The target is a MarR family transcriptional regulator from Tsukamurella paurometabola. Its site is mostly helical, with aliphatic side chains and tryptophans lying among charged residues.

Target sequence: MVAERHLALARSRDNRLRLAHLRIFSMLMDGPLRAVHIAARLAATKQTVGPVIDELVAWNYLTRTVDPRDRRARILDFTDEGRDLVDALVSLADEMEDEWRALLGPDVLETCRTALWRIIDSQNPLSP

The starting design was a 64-residue minibinder with two helices: MKTKEEKKEKVIKYLVAYLKFALEYIKQALDNPKFKNRKELREWFDEKLKLALIKALYDVPENE

The predicted pose of the binder on its target:
Amino acid sequence: MVAERHLALARSRDNRLRLAHLRIFSMLMDGPLRAVHIAARLAATKQTVGPVIDELVAWNYLTRTVDPRDRRARILDFTDEGRDLVDALVSLADEMEDEWRALLGPDVLETCRTALWRIIDSQNPLSP
Amino acid sequence: MKTKEEKKEKVIKYLVAYLKFALEYIKQALDNPKFKNRKELREWFDEKLKLALIKALYDVPENE
């Protein structure tokens, strides 16, 4: 399974990493988030995700800084080491697409992607 | 070890999660058109679909 390969890649760099840590990473791939928003996206409580976040901060994969607009909130983002691991995990996305391409055929996958794009394109003022 | 029905259920769960994340990116593109041209928007979207795949893999519970 592709998820097993991602975990194996992460664990080859640091054998303390678990799937729970990778789920946190996936939520932060679009940019920094507050811990409460990470918990909400994972359908979990702050109590559940907090210890996982604490480990990642302690292991130097994440930074935790005060939100200047709300002193009680903390913003989480990647350190350079966290970014490097995420980049390696993202590079496996091409392999995932190749597996789907093999399953569906190259024309079917591209047709699905184009259909999703046409929703955006049809409403975009930049379209011809 | 897993039955045909259990494998089918997991595929469906992955597809649902993938579409959830892809639709969130579609919404972002429609609500906040900050891109300079059509080519930039398409390239952004193609990259976000790759992230949606990764997010979907980790969003499905169980089976490490």

Nothing here was measured; every structure and outcome is a computed prediction.

## Candidate 1: position 54

The binder received leucine in place of Ile54, a helix 2 residue touching target His6, Met29, Val90 and Ala93. Predicted binding showed no real change from the start, which was retained. Leucine exchanged target His6 for Met96, apparently an even trade.

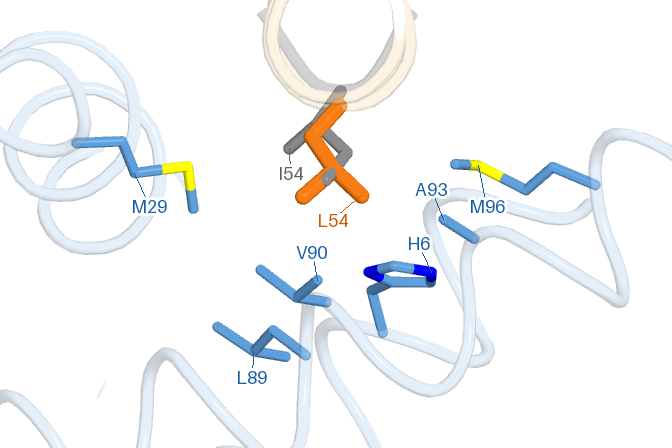
Leucine (orange) in place of binder Ile54 (gray), with target residues including His6, Met29 and Met96 (blue). Dashes in these pictures mark polar contacts in a single prediction; the text counts only contacts that most of the models share.

## Candidate 2: positions 17 and 58

Valine went in place of Ala17, which had no lasting target contact on helix 1, and leucine in place of Tyr58 on helix 2. The tyrosine hydrogen-bonded to target His6 and lay against Leu19, Leu22, Arg23 and Ser26.

The modeled complex suggested essentially unchanged binding, and neither replacement was kept. Leucine retained only target Leu22 and a backbone hydrogen bond to Arg23, while Val17 stayed uninvolved. The ring's broad contacts may have been worth less than they looked.

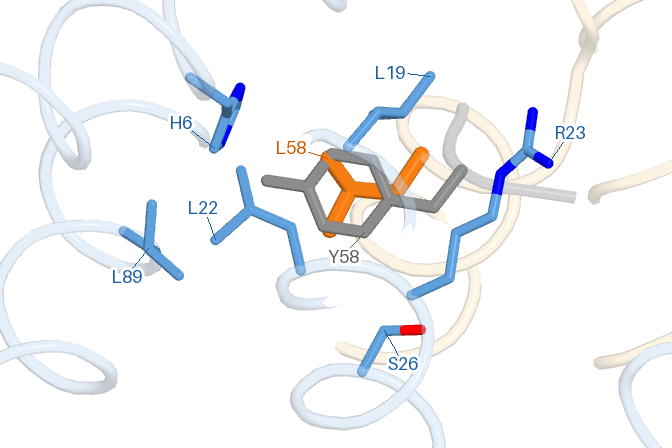
Leucine in place of binder Tyr58, with target His6, Leu22 and Arg23.

## Candidate 3: position 64

Isoleucine went in place of Glu64, the binder's last residue, which grazed target Glu4. This was predicted to be neutral for binding and was dropped. Isoleucine made fuller contact with Glu4, but a hydrophobic group beside a charged loop residue probably had little to offer.

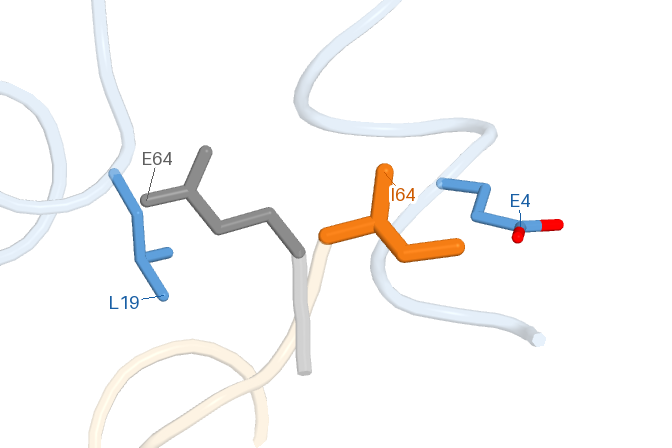
Isoleucine in place of binder Glu64, with target Glu4 and Leu19.

## Candidate 4: positions 11 and 46

This candidate had alanine in place of Val11 on helix 1 and glutamate in place of Asp46 on helix 2. Neither original residue touched the target consistently. The prediction was an improvement on the start, and both were carried forward.

Ala11 now met target Leu103, while Glu46 had no steady partner. Binder Ile26 gained target Ile119, and binder Lys50 lost its salt bridge to Asp94. The smaller alanine may have let helix 1 settle closer, though neither replacement was tested alone.

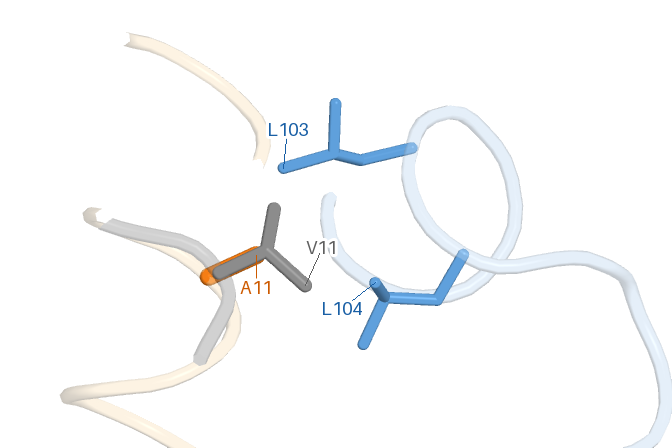
Alanine in place of binder Val11, with target Leu103 and Leu104 and the old binder overlaid on the new pose.

## Candidate 5: positions 38 and 49

Helix 2 received asparagine in place of Arg38 and tryptophan in place of Leu49. The arginine had rested on target Trp117 and formed a salt bridge with Asp121; the leucine had touched target Arg113.

The model suggested looser binding than for the best design so far, so both were discarded. The binder could not be placed reliably, leaving no contacts to explain the loss. Crowding by the bulky tryptophan was one possibility.

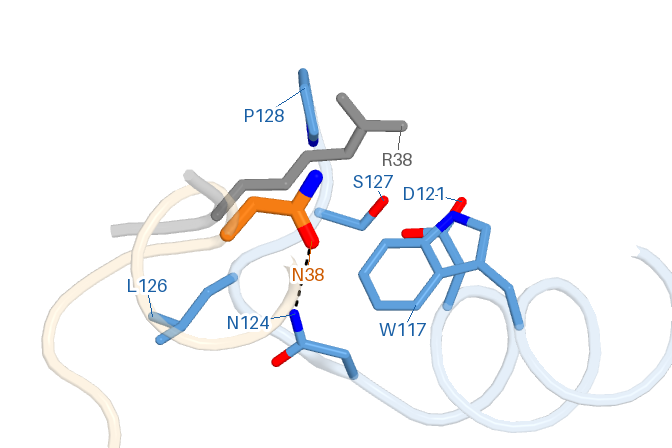
Asparagine in place of binder Arg38, with target Trp117 and Asp121.

## Candidate 6: positions 11, 19 and 41

Helix 1 took aspartate in place of Ala11 and phenylalanine in place of Leu19, which had touched target Leu103 and Leu116 respectively. Helix 2 took glutamine in place of Leu41, a neighbor of target Trp117, Ile120 and Asn124.

The set was computed to be neutral and was not adopted. Asp11 lost the Leu103 contact, Phe19 shifted to target Cys112, and Gln41 touched Trp117 and Leu126 while hydrogen-bonding to Asn124. Gains and losses may have canceled.

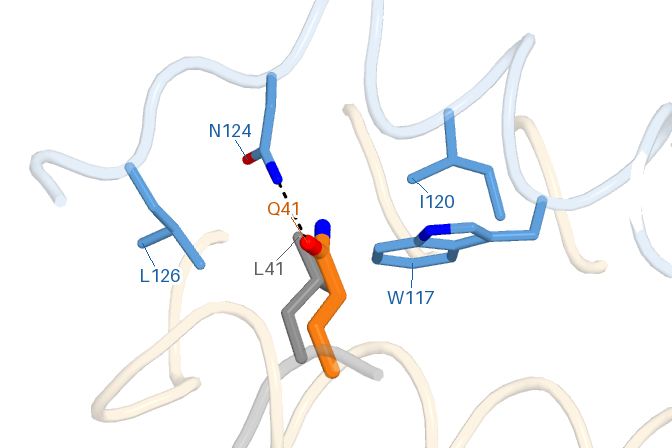
Glutamine in place of binder Leu41, with target Trp117, Asn124 and Leu126.

## Candidate 7: positions 22 and 42

Glutamine went in place of Ala22, which brushed target Leu116 from helix 1, and threonine in place of Arg42, which leaned on target Trp117 from helix 2. The prediction was a large regression, and the pair was rejected.

No dependable binding geometry emerged. Glutamine may have been too large and polar for the space beside Leu116, and beta-branched threonine may have weakened its helix.

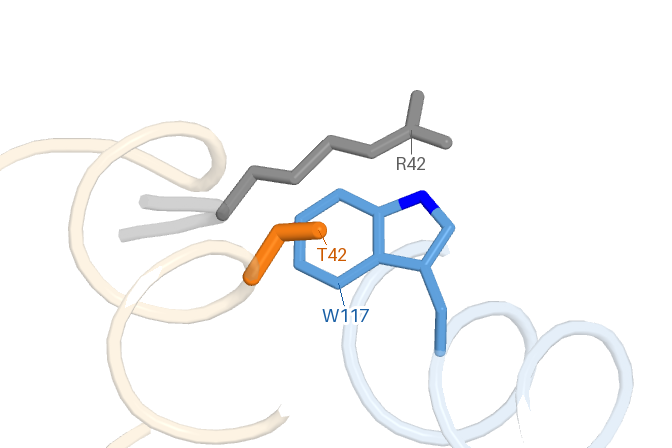
Threonine in place of binder Arg42, with target Trp117 and the variant overlaid on the earlier pose.

## Candidate 8: positions 26, 37 and 55

The replacements were leucine in place of Ile26, isoleucine in place of Asn37 and histidine in place of Lys55. On helix 1, Ile26 had met target Leu116, Ile119 and Ile120. Loop residue Asn37 had skimmed target Leu126. On helix 2, Lys55 had touched target Ser26 and paired with Asp30, though near the like-charged target Arg41.

Modeling suggested much looser binding, and none was kept. The binder's placement was uncertain, so a lost salt bridge or a poorer hydrophobic fit could only be suspected.

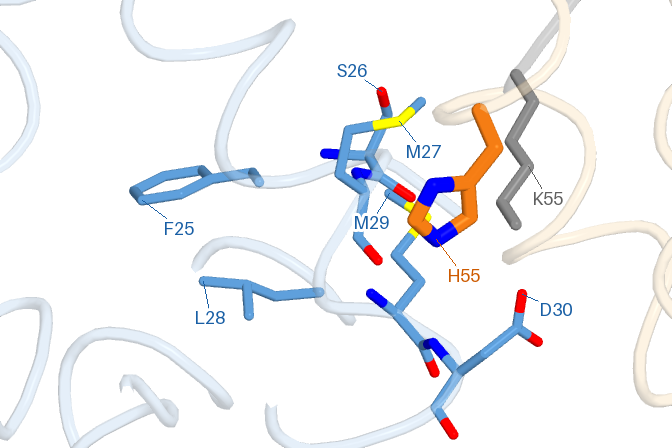
Histidine in place of binder Lys55, overlaid on the earlier pose, with target Ser26 and Asp30.

## Candidate 9: positions 51, 53 and 54

Helix 2 took valine in place of Leu51, proline in place of Leu53 and threonine in place of Ile54. On the target, the first had touched Met29, the second Glu97 and Trp100, and the third Met29, Val90 and Ala93.

The combination was predicted to be strongly unfavorable and was dropped. It gave no trustworthy complex. Proline, which cannot donate a helix's backbone hydrogen bond, was the likeliest cause, but it was not tested alone.

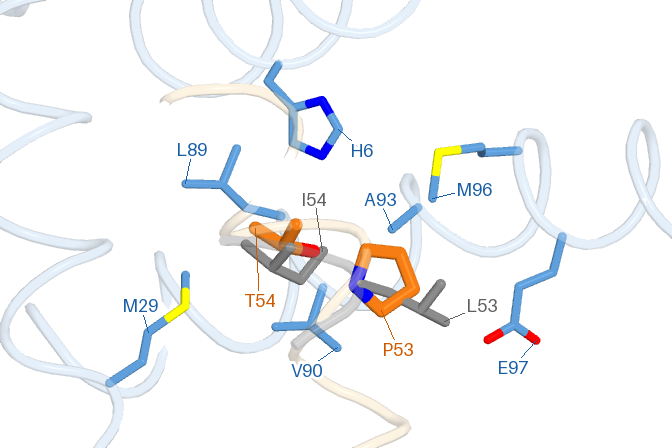
Threonine and proline in place of binder Ile54 and Leu53, with target Met29, Val90 and Glu97.

## Candidate 10: position 38

Serine went in place of Arg38, the partner of target Trp117 and Asp121. Predicted binding was about level with the best design so far, so arginine stayed.

Serine only grazed Trp117 and made no salt bridge, and binder Leu41 lost target Asn124. The bridge therefore looked dispensable, which suggested that candidate 5 had suffered from its tryptophan or from asparagine specifically.

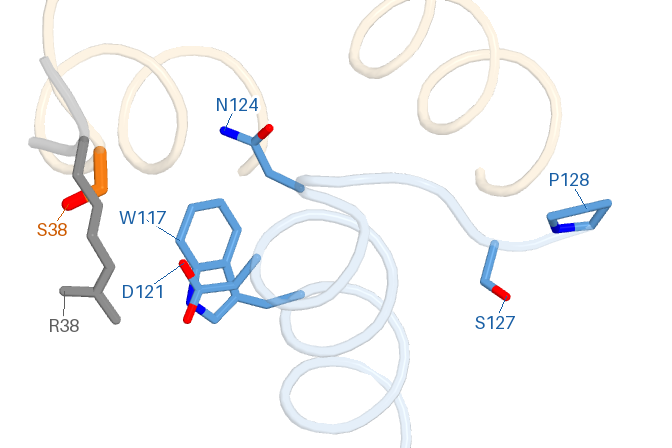
Serine in place of binder Arg38, with target Trp117 and Asp121.

## Candidate 11: positions 4, 42 and 54

Tryptophan went in place of Lys4, which had no steady partner on helix 1, and methionine in place of both Arg42 and Ile54. Arg42 had touched target Trp117, and Ile54 target Met29, Val90 and Ala93. The modeled complex suggested no appreciable change in binding, and the set was left behind.

Trp4 reached target Leu103, Met42 kept Trp117, and Met54 added His6 and Leu89. Helix 1 also lost contacts with target Leu116 and Ile119, perhaps offsetting the gains.

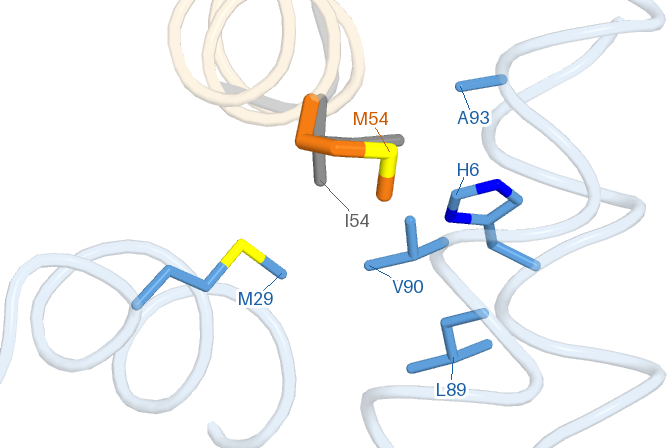
Methionine in place of binder Ile54, with target His6, Met29 and Leu89.

## Candidate 12: position 14

Glutamine went in place of Tyr14, which lay against target Met96 and Trp100 from helix 1. This was predicted to be favorable for binding and was carried forward.

Gln14 stayed against Trp100 and added a hydrogen bond to it, while binder Leu15 and Leu19 gained target Cys112. The slimmer amide plausibly gave the tryptophan a polar partner and let the helix sit more snugly.

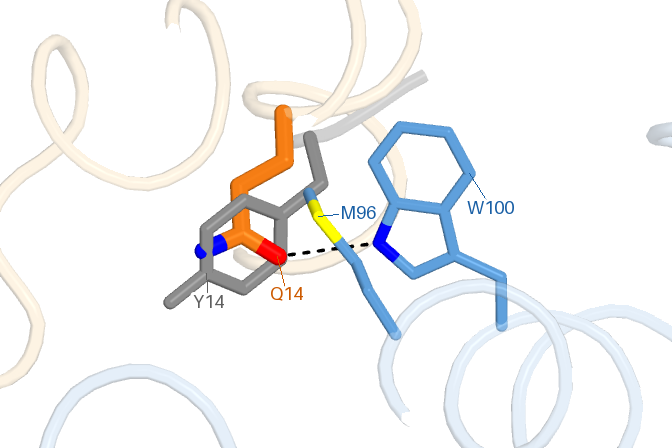
Glutamine in place of binder Tyr14, with target Met96 and Trp100.

## Candidate 13: positions 11, 53 and 56

This candidate had leucine in place of Ala11, tyrosine in place of Leu53 and lysine in place of Ala56. Ala11 had touched target Leu103 and Leu104, and Leu53 target Ala93, Met96, Glu97 and Trp100. Ala56, on helix 2, had no regular contact. The computed result was a regression, and all were discarded.

Leu11 touched target Leu103 and Trp100, with a backbone hydrogen bond to the latter, but binder Gln14 lost Trp100 entirely. Tyr53 kept only Met96, and Lys56 found no partner. Extra bulk probably disturbed the fit around Trp100.

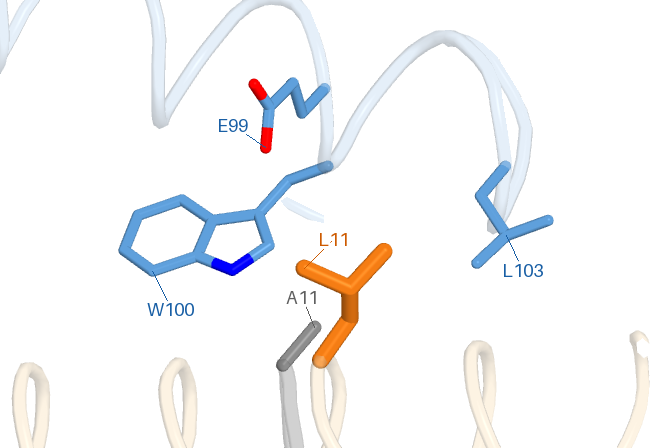
Leucine in place of binder Ala11, with target Trp100 and Leu103 and the old binder overlaid on the new pose.

## Candidate 14: positions 54 and 58

Threonine went in place of Ile54, which touched target Met29, Val90 and Ala93, and isoleucine in place of Tyr58, which hydrogen-bonded to target His6 and touched Leu19, Leu22, Arg23 and Ser26. The modeled complex suggested much tighter binding, and both were kept.

Thr54 met target Met29, Leu89 and Val90, while Ile58 retained the tyrosine's contacts apart from Leu19 and the hydrogen bond. Farther away, binder Leu23 gained target Leu116, and binder Leu30 and Pro33 gained Pro125. The smaller pair may have let the whole binder reseat, although the contacts did not explain the size of the gain or which replacement mattered.

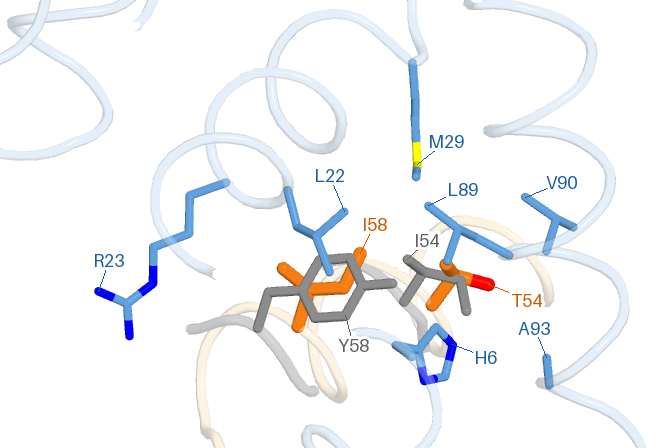
Isoleucine and threonine in place of binder Tyr58 and Ile54, with target Leu22, Arg23, Met29 and Val90.

## Candidate 15: positions 42, 53 and 59

Helix 2 received glutamate in place of Arg42, isoleucine in place of Leu53 and glutamate in place of Asp59. On the target, the first had touched Trp117, the second Ala93, Glu97 and Trp100, and the third, faintly, Arg23. The prediction was an improvement on the best design so far, and all three were adopted.

Each kept the same partners, so local contacts offered no explanation. Binder Ile26 regained target Ile119 and contacts near the target's C-terminus rearranged, perhaps reflecting a small overall shift.

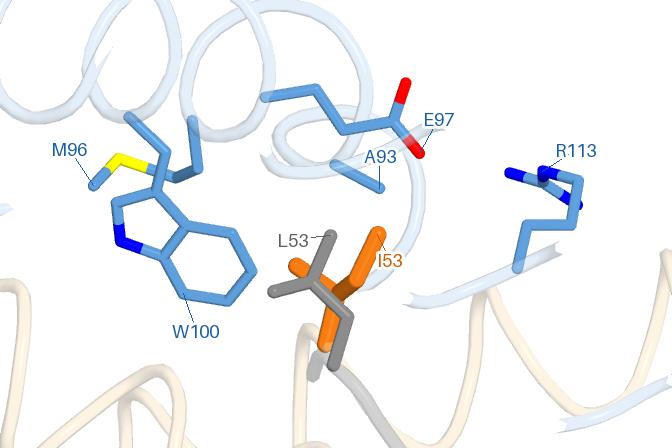
Isoleucine in place of binder Leu53, with target Ala93, Glu97 and Trp100.

## Candidate 16: positions 11, 15 and 30

Helix 1 took glutamine in place of both Ala11 and Leu30, and valine in place of Leu15. Ala11 had touched target Leu103 and Leu104, Leu15 target Trp100 and Cys112, and Leu30 target Gln123 and Asn124. The set was predicted to be strongly unfavorable and was rejected.

Gln11 lost Leu104, Val15 exchanged Cys112 for Leu109, and Gln30 lost Asn124. Added polarity and a shorter side chain at 15 probably suited this largely hydrophobic surface poorly.

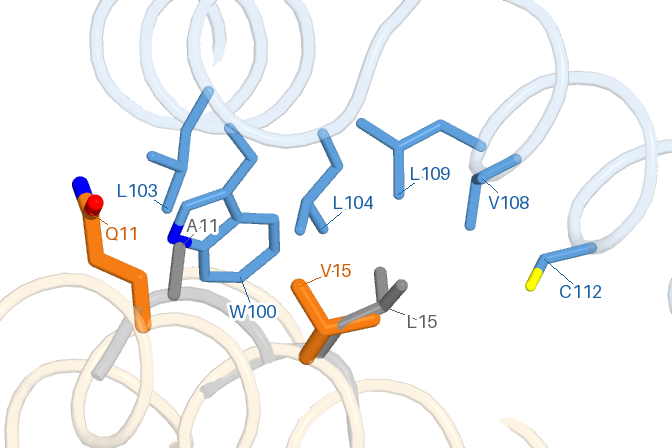
Valine and glutamine in place of binder Leu15 and Ala11, with target Trp100, Leu103, Leu109 and Cys112.

## The resulting design

Candidate 15 was the overall best, with far better predicted binding than the start. It carried Ala11, Gln14, Glu42, Glu46, Ile53, Thr54, Ile58 and Glu59.

Final sequence: MKTKEEKKEKAIKQLVAYLKFALEYIKQALDNPKFKNRKELEEWFEEKLKLAITKALIEVPENE

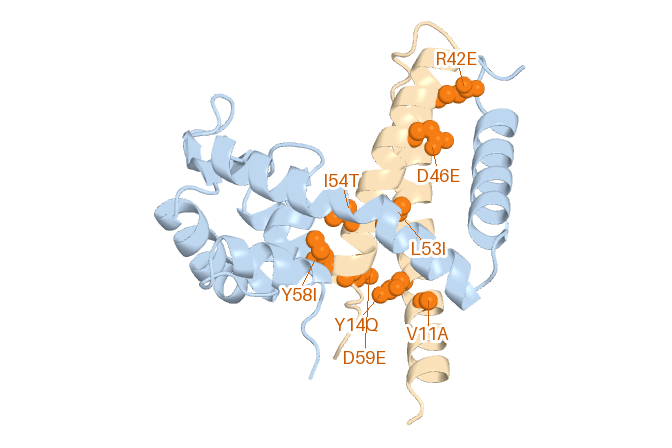
The final complex, with the target pale blue, the binder pale orange and side chains that differ from the start as orange spheres.

The predictions favored a hydrophobic binder face, with Leu15, Leu19, Leu23, Ile26 and Phe45 along the target helix from Cys112 to Ile120. Around target Trp100 and Leu103, they favored a small residue at binder position 11, a hydrogen-bonding glutamine at 14 and an aliphatic side chain at 53. The largest predicted gain came from compact, beta-branched residues at 54 and 58 together.

Among polar contacts, binder Tyr25, Lys48 and Lys55 engaged target Asp30 in both the starting and final models, and Glu46 ended up paired with target Arg113. The salt bridge from binder Arg38 appeared optional.

The predictions argued against proline within helix 2, extra bulk around target Trp100, tryptophan at binder position 49, and glutamine at 11, 22 or 30. Sets that removed Lys55 or put threonine at 42 also fared badly. All of these warnings came from combined replacements, so each is an inference.